Interviewer: The target is a BUB1 N-terminal domain-containing protein from Mortierellaceae: MQQHQDPSHQDHQETASPVNIDHIVNDKENIQPIREGRSAQTLSHLFATQLNDRVQELQQQHQQFQHDIEHSEDDDDPLDIHVRYIQWIVENYPQGAGQGHDSNLLPVLEQAMKAFKGDERYRNDPRYVRFYVQYSGIVEDPDHIFKFMMANNIGIQLAMLYEEYAEYLEDMEE

The starting design is a 66-residue minibinder: MSLRKELKKQLRALAEAVAKLNKNPGDNGTPPDPDEERDEILDAIEKLFKLMKKAEKKKKKEDVDE

Modelled complex:
Amino acid sequence: MQQHQDPSHQDHQETASPVNIDHIVNDKENIQPIREGRSAQTLSHLFATQLNDRVQELQQQHQQFQHDIEHSEDDDDPLDIHVRYIQWIVENYPQGAGQGHDSNLLPVLEQAMKAFKGDERYRNDPRYVRFYVQYSGIVEDPDHIFKFMMANNIGIQLAMLYEEYAEYLEDMEE
Amino acid sequence: MSLRKELKKQLRALAEAVAKLNKNPGDNGTPPDPDEERDEILDAIEKLFKLMKKAEKKKKKEDVDE
């Protein structure tokens, strides 16, 4: 009786909202005659439709990257899809990428760092180590990130680790 | 001479030593003895870890004691 219930088949899937209905009434006009300001209301609708399309494009791209990540374990270089995803985020959310909640940069960096932690193929791969350096530039305590890397032997055979840590310590003095 | 200055000095020395190893050991036409250079790098890394442990102990004593 104290079995765990698994109601995973819920909200996210069943309410894929058709609330973007406003953009779909293509050539069959919404018959509803609009009083005054018809041109202005039509323009507002068109702009809302274009913004909604852009948001859908971004969401679809996020979903595509996550799908590709889930199917990347058999790739010769499964790190590559994470590198491309993070680069895509930076390109599509340029300012405030680590601060915009819509960009997902922080959790995506954390996902990549966790996925290959302990993987001997990437322990000293500059792309993997750069994830940690990028993360250190976003979080409040970069010193902790560098100590974590050293404690877990991440990037310890790359000069980049020690140069970036020394640069951070130097910057703190100024 | 603070622990921070000593840490920076050790970090830069280690970066230089590791950079020599990463500079394509075969491209220089002088194959390094990988065991000897690796042992020196590992020794420097161990000293760096000890220095960081000292810094962590000092910090833990100031705010927590675990």

Where do they meet?

Designer: Two binder helices cover a mostly helical patch from target Lys147 to Glu173; residues numbered up to 66 are the binder's. The target offers nonpolar surface at Met150, Tyr162, Tyr165 and Leu169, bordered by glutamates. Every structure and outcome here is predicted, not measured.

Interviewer: Call the best design so far the parent sequence. Is the mutant with p.Arg4His, p.Val18Glu, p.Asn22Gly and p.Leu48Glu worse at binding?

Designer: Yes, it's predicted to be far worse, with no reliable placement. Val18 originally rests against target Gln157, Leu158 and Tyr162, where burying a charge is probably costly. Glycine also lacks the side chain that Asn22 uses to hydrogen-bond to Gln157's backbone.

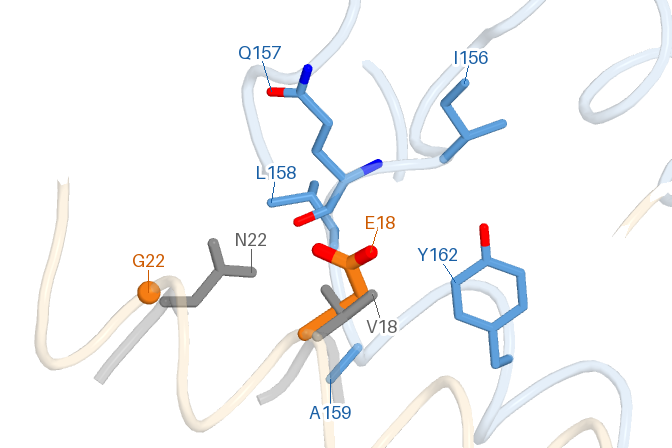
Substitutions p.Val18Glu and p.Asn22Gly near Gln157 and Tyr162, with old side chains gray, new ones orange and target residues blue. Each close-up shows one of several predicted models, with close polar atoms joined by dashes; the text counts only contacts that most of the models share.

Interviewer: Do p.Arg4Ala, p.Lys8Arg, p.Leu11Tyr and p.Asn22Asp undermine what the parent sequence does well?

Designer: Yes, severely in the prediction, which finds no convincing complex. Leu11 nestles among target Tyr162, Tyr165 and Ala166, and tyrosine may fit that space poorly.

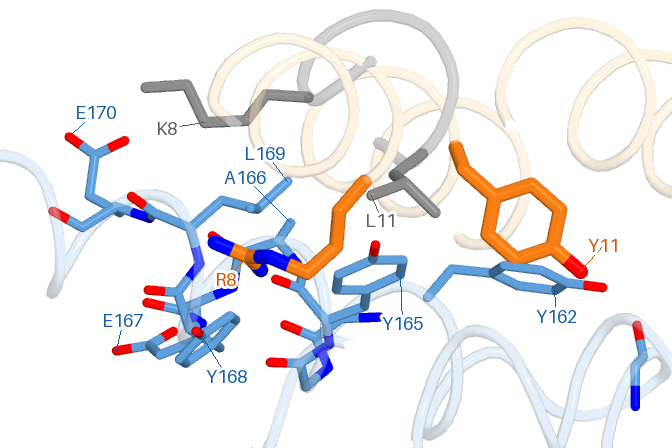
Substitutions p.Leu11Tyr and p.Lys8Arg, overlaid on the parent pose near Tyr162 and Glu170.

Interviewer: Do p.Arg4Ala, p.Arg12Asp, p.Val18Ala and p.Phe49Met push affinity up or down?

Designer: Predicted affinity goes far down, and docking becomes uncertain. Arg12 forms a salt bridge with target Glu170, which aspartate would probably repel, while alanine offers less packing surface than Val18.

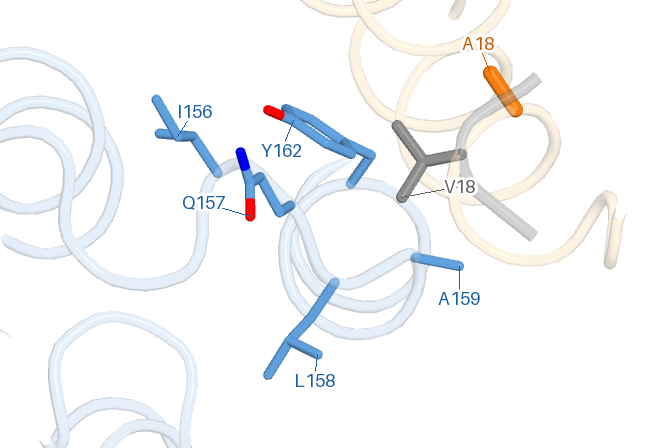
Substitution p.Val18Ala, overlaid on the parent pose near Leu158 and Tyr162.

Interviewer: After p.Leu11Ala, p.Ala19Thr, p.Ile45Met and p.Leu48His, how well does it bind?

Designer: Probably far less well, with no dependable pose. Shortening Leu11 may leave a hollow beside the target's tyrosines, though the Ile45 contact with target Ile156 could suffer too.

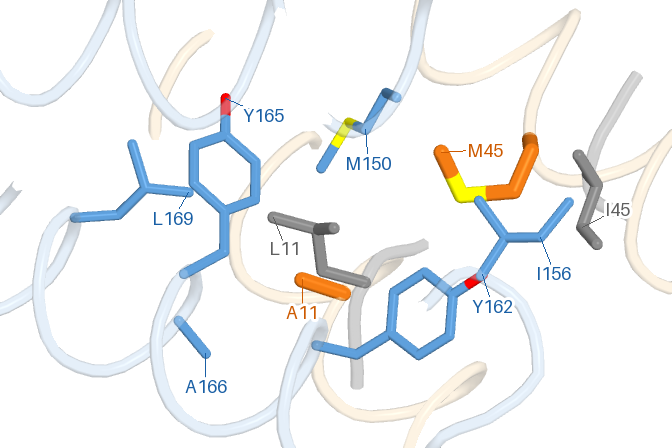
Substitutions p.Leu11Ala and p.Ile45Met near Ile156, Tyr162 and Tyr165.

Interviewer: Predict the consequence of p.Leu11Gln, p.Val18Leu, p.Arg38Ile and p.Leu48Phe for target engagement.

Designer: I expect much weaker engagement; no clear arrangement emerges. Leu11 and Val18 both meet target Tyr162, so making one polar and the other bigger may spoil that fit.

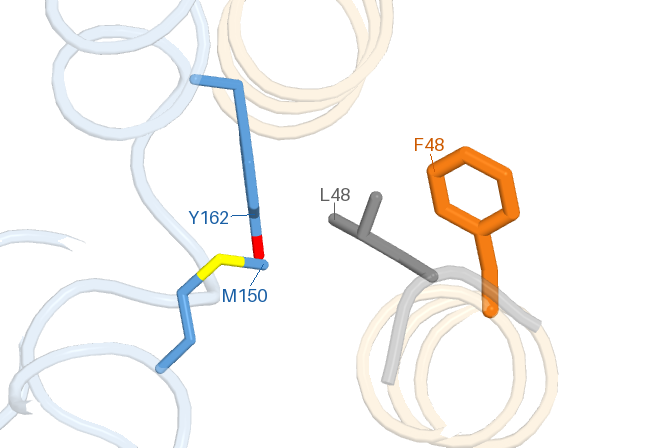
Substitution p.Leu48Phe, overlaid on the parent pose near Met150 and Tyr162.

Interviewer: Is the mutant with p.Asn22Asp, p.Ile45Leu, p.Phe49Asn and p.Met52Leu a worse binder?

Designer: Yes, it's predicted to be worse. Both new leucines gain contact with target Met150, but Asn49 only grazes the methionine that Phe49 leans on, and Asp22 loses the hydrogen bond to Gln157. Those losses plausibly outweigh the gains.

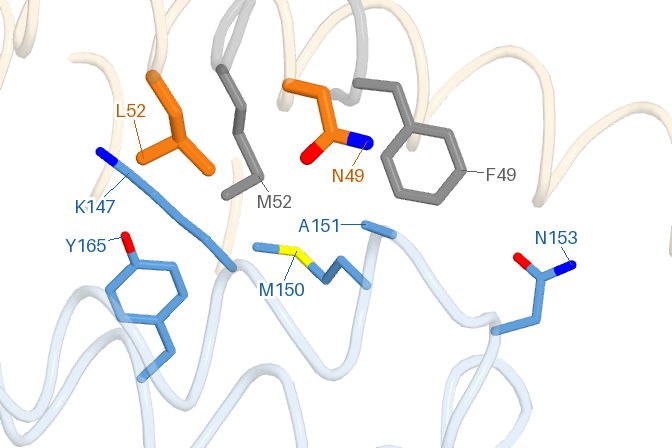
Substitutions p.Met52Leu and p.Phe49Asn near Lys147, Met150 and Tyr165.

Interviewer: Do p.Leu7Phe, p.Leu14Lys, p.Ile45Thr and p.Leu48Gln undermine the parent sequence?

Designer: Yes, modelled binding falls sharply, leaving no trustworthy pose. Leu7, Leu14 and Ile45 originally cover target Leu169, Tyr162 and Ile156 respectively. Extra bulk at the first and polarity at the others may disrupt that packing.

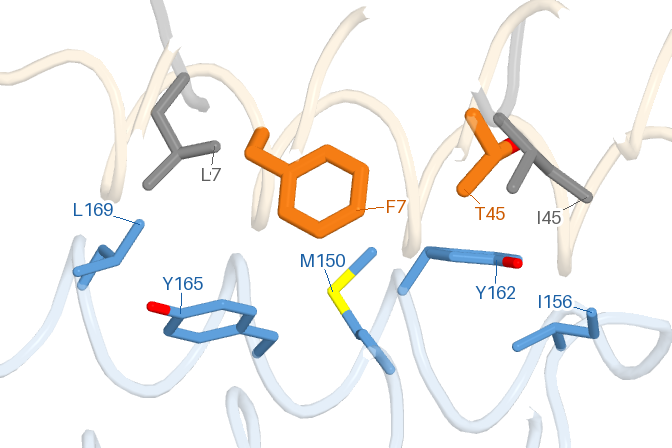
Substitutions p.Ile45Thr and p.Leu7Phe, overlaid on the parent pose near Ile156 and Leu169.

Interviewer: Which way do p.Lys8Ile, p.Leu14Thr, p.Asn22Glu and p.Ile45Phe move affinity?

Designer: Up, in the prediction, so this mutant becomes the parent sequence. Ile8 gives up the salt bridge to target Glu173 but stays against Leu169 and Glu170, and Thr14 still meets Tyr162. Glu22 touches Leu158 and hydrogen-bonds to the backbone of Ala159 instead of Gln157. Position 45 moves from Ile156 to Tyr162, while Phe49 loses Met150 and Met52 loses Tyr165. Aromatic packing by Phe45 may help, but no substitution can be credited alone.

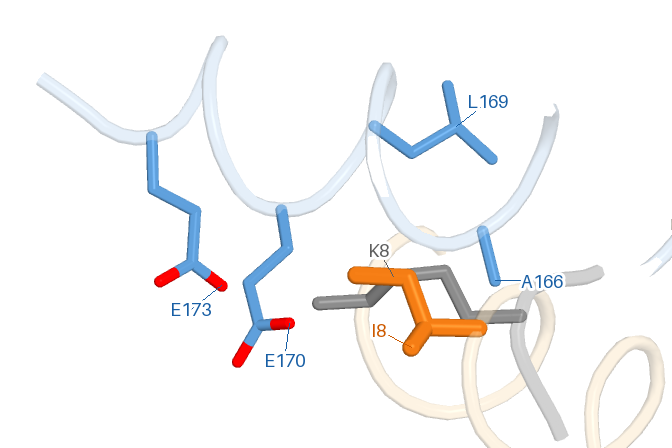
Substitution p.Lys8Ile near Leu169, Glu170 and Glu173.

Interviewer: After adding p.Arg12Tyr, p.Glu22Tyr, p.Arg38Lys and p.Ile41Val, how well does it bind?

Designer: Better, by prediction, and all four join the parent sequence. Arg12's salt bridges to target Glu167 and Glu170 give way to a tyrosine lying across Glu163, Ala166 and Glu170, hydrogen-bonded to the last. A ring with a polar tip may suit this partly acidic surface. Tyr22 trades the Leu158 and Ala159 contacts for Gln157, and binder Glu56 gains a salt bridge to Lys147. Positions 38 and 41 make no lasting target contact either way.

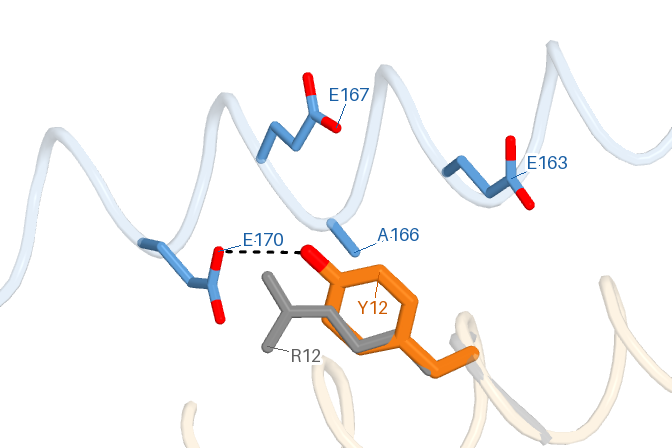
Substitution p.Arg12Tyr near Glu163, Ala166 and Glu170.

Interviewer: What do you predict for engagement with p.Val18Ala, p.Tyr22Ala, p.Phe45Leu and p.Lys59Glu?

Designer: Probably weaker engagement. Ala18 gains target Ala159 but loses Gln157 and Tyr162, and Ala22 lets go of Gln157. Binder Leu21 picks up Gln157, and Leu45 adds Ile156 to Tyr162, apparently without compensating.

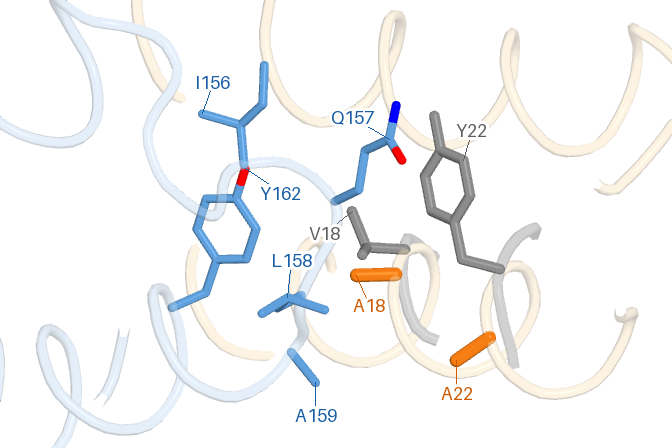
Substitutions p.Val18Ala and p.Tyr22Ala near Gln157, Leu158 and Tyr162.

Interviewer: Is binding worse with p.Leu7Met, p.Leu11Lys, p.Tyr12Lys and p.Phe45Tyr?

Designer: Yes, far worse as computed, with no credible pose. Although the target is acidic nearby, Lys11 would put a charge into leucine's nonpolar seat, and Tyr12's broad ring is gone.

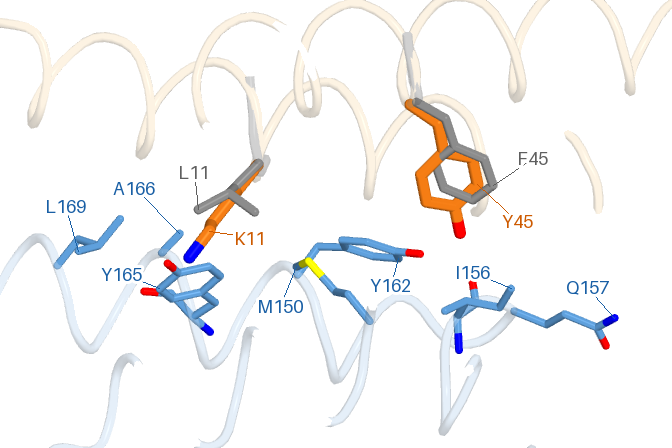
Substitutions p.Phe45Tyr and p.Leu11Lys, overlaid on the parent pose near Tyr162 and Tyr165.

Interviewer: Do p.Lys5Arg, p.Leu7Phe, p.Val18Ile and p.Glu56Gln undermine the existing fit?

Designer: Yes, predicted binding is much poorer and the placement doubtful. Glutamine lacks the charge to pair with target Lys147, and larger residues at 7 and 18 may crowd Leu169 and Tyr162.

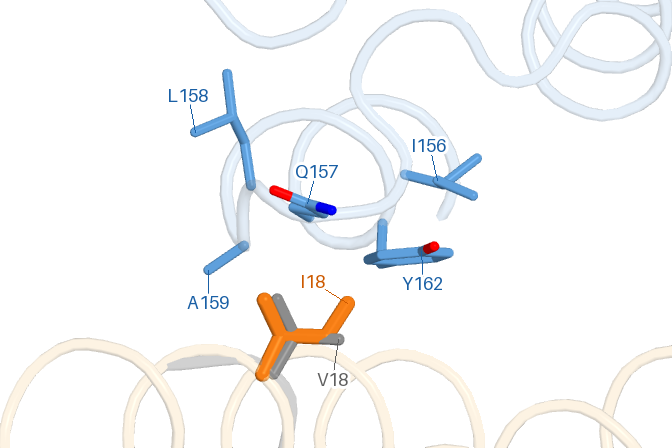
Substitution p.Val18Ile, overlaid on the parent pose near Gln157 and Tyr162.

Interviewer: Does affinity rise or fall with p.Arg4Glu, p.Lys5Met, p.Ala19Trp and p.Glu56Asp?

Designer: It's predicted to fall steeply. The binder sits differently, with none of the new residues steadily touching the target. Arg4's contact with Glu173 and Glu56's salt bridge disappear; repulsion at 4 or bulk at 19 might contribute.

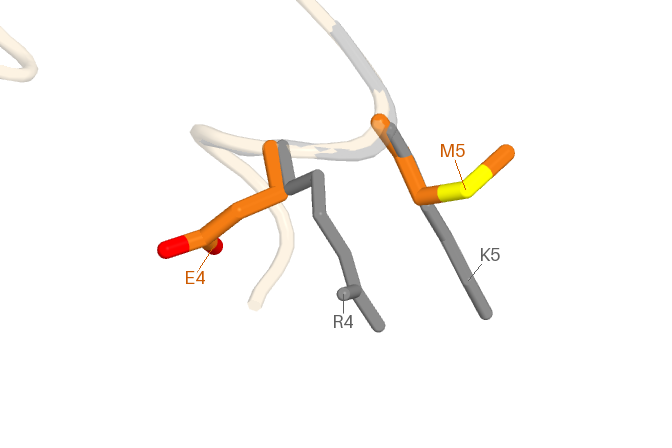
Substitutions p.Arg4Glu and p.Lys5Met, with the parent overlaid on the new pose and no target residue close enough to draw.

Interviewer: How well does it bind after p.Tyr22Trp, p.Phe45Met, p.Leu48Val and p.Met52Phe?

Designer: Probably far less well, in an altered pose. Trp22 only brushes target Gln157, and position 52 leaves Lys147 and Met150 for Tyr165 and Leu169. Positions 45 and 48 keep Tyr162, and Val48 adds Tyr165 and Ala166, so contacts alone don't explain so large a drop.

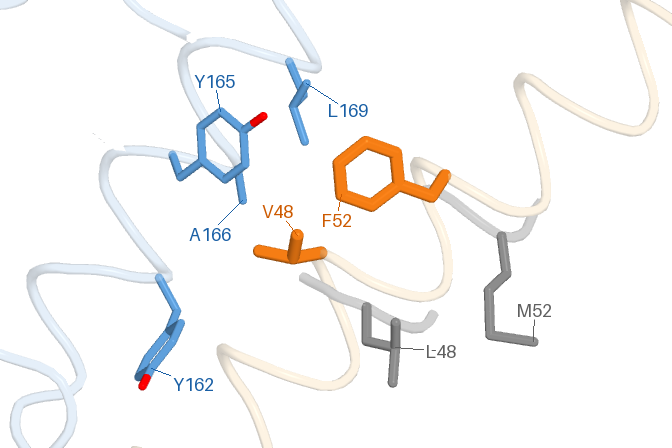
Substitutions p.Leu48Val and p.Met52Phe near Tyr165 and Leu169, with the parent overlaid on the new pose.

Interviewer: Predict the effect of p.Ile8Trp, p.Leu11Tyr, p.Phe45Leu and p.Met52Leu on engagement.

Designer: Much weaker engagement is expected, without a well-defined complex. Ile8 and Leu11 lie against the target helix spanning Tyr162 to Glu170, and large rings there could hold the helices apart.

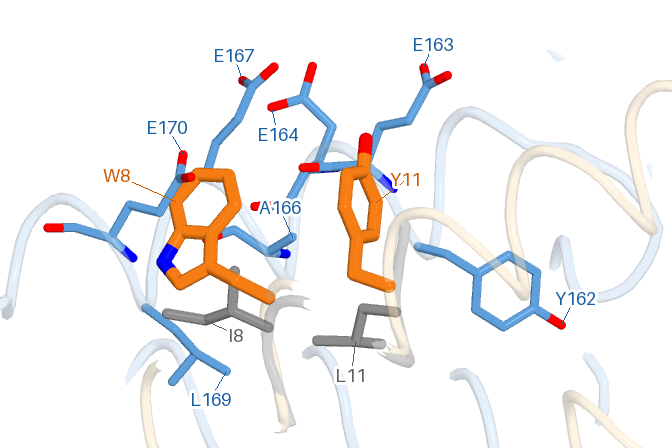
Substitutions p.Leu11Tyr and p.Ile8Trp, overlaid on the parent pose near Ala166 and Leu169.

Interviewer: Is the mutant with p.Arg4Leu, p.Leu11Met, p.Ala19Gly and p.Glu56Ile worse at binding?

Designer: Yes, it's modelled as far worse, its position unresolved. Methionine may not match Leu11's shape against the target's tyrosines, glycine can loosen a helix, and isoleucine cannot form the Lys147 salt bridge.

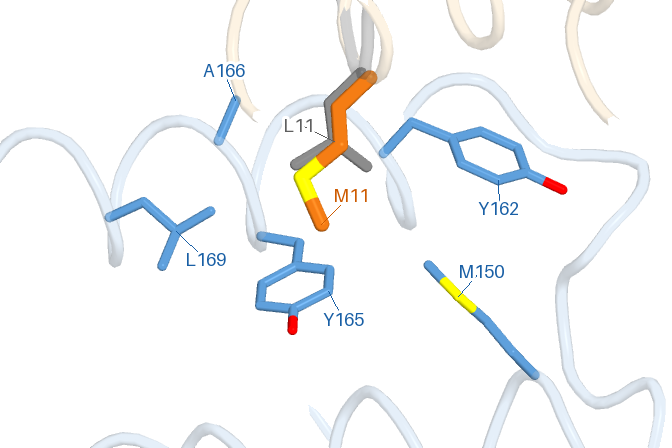
Substitution p.Leu11Met, overlaid on the parent pose near Tyr162 and Tyr165.

Interviewer: Do p.Tyr12Asn, p.Tyr22Phe, p.Met52Phe and p.Glu56Ile undermine the parent sequence?

Designer: Yes, greatly, with no secure pose predicted. Asparagine probably cannot span target Glu163 to Glu170 as Tyr12 does, and both partners of Lys147, Met52 and Glu56, are replaced.

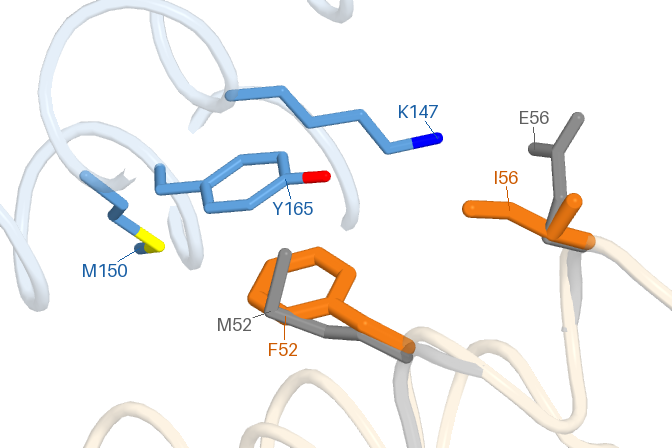
Substitutions p.Met52Phe and p.Glu56Ile, overlaid on the parent pose near Lys147 and Met150.

Interviewer: Do p.Tyr12Arg, p.Ala15Ser, p.Ala19Ile and p.Phe45Lys push affinity up or down?

Designer: Far down, as computed. The pose changes, and positions 12, 15 and 19 leave the target, though Lys45 still meets Tyr162. Ala15 sits against target Ala159 and Glu163 in the parent sequence, with Ala19 nearby, so that stretch may need small side chains.

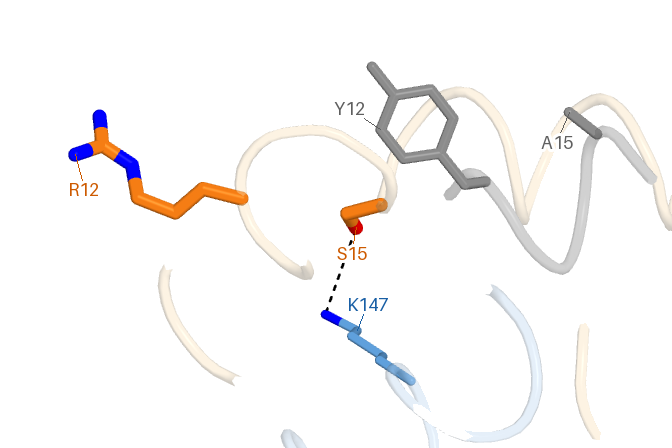
Substitutions p.Tyr12Arg and p.Ala15Ser with target Lys147, the parent overlaid on the new pose.

Interviewer: Which design is best overall?

Designer: The one carrying p.Lys8Ile, p.Arg12Tyr, p.Leu14Thr, p.Asn22Tyr, p.Arg38Lys, p.Ile41Val and p.Ile45Phe. It's predicted to bind far better than the start, with a confidently modelled interface: MSLRKELIKQLYATAEAVAKLYKNPGDNGTPPDPDEEKDEVLDAFEKLFKLMKKAEKKKKKEDVDE

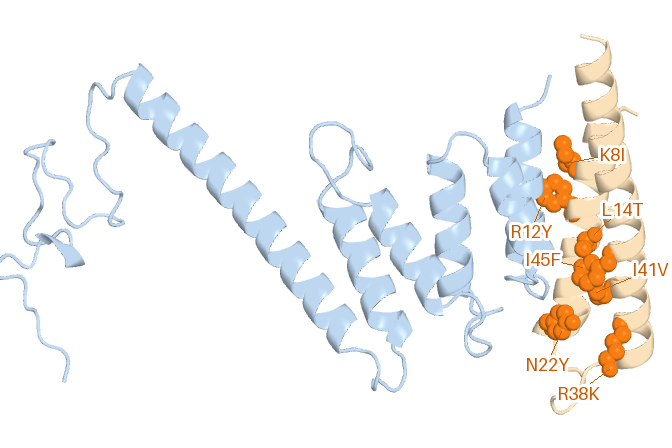
The final complex, with the target pale blue, the binder pale orange and side chains differing from the start as orange spheres.

Interviewer: What does this target want from a binder?

Designer: The predictions favor close, largely nonpolar packing around target Tyr162, from Leu11, Thr14, Val18, Phe45 and Leu48. Around that, they favor aliphatic Leu7 and Ile8 on Leu169, a small Ala15, a hydrogen-bonding Tyr12 at Glu170, and Tyr22's ring on Gln157. Flexible Met52 covers Lys147 and Met150, while acidic Glu56 pairs with Lys147.

They disfavor mutants that replace Leu11 or Val18, even conservatively, put charge into the nonpolar center, add bulk at 7 or 19, or replace Glu56. Because the substitutions come in groups, each preference remains an inference.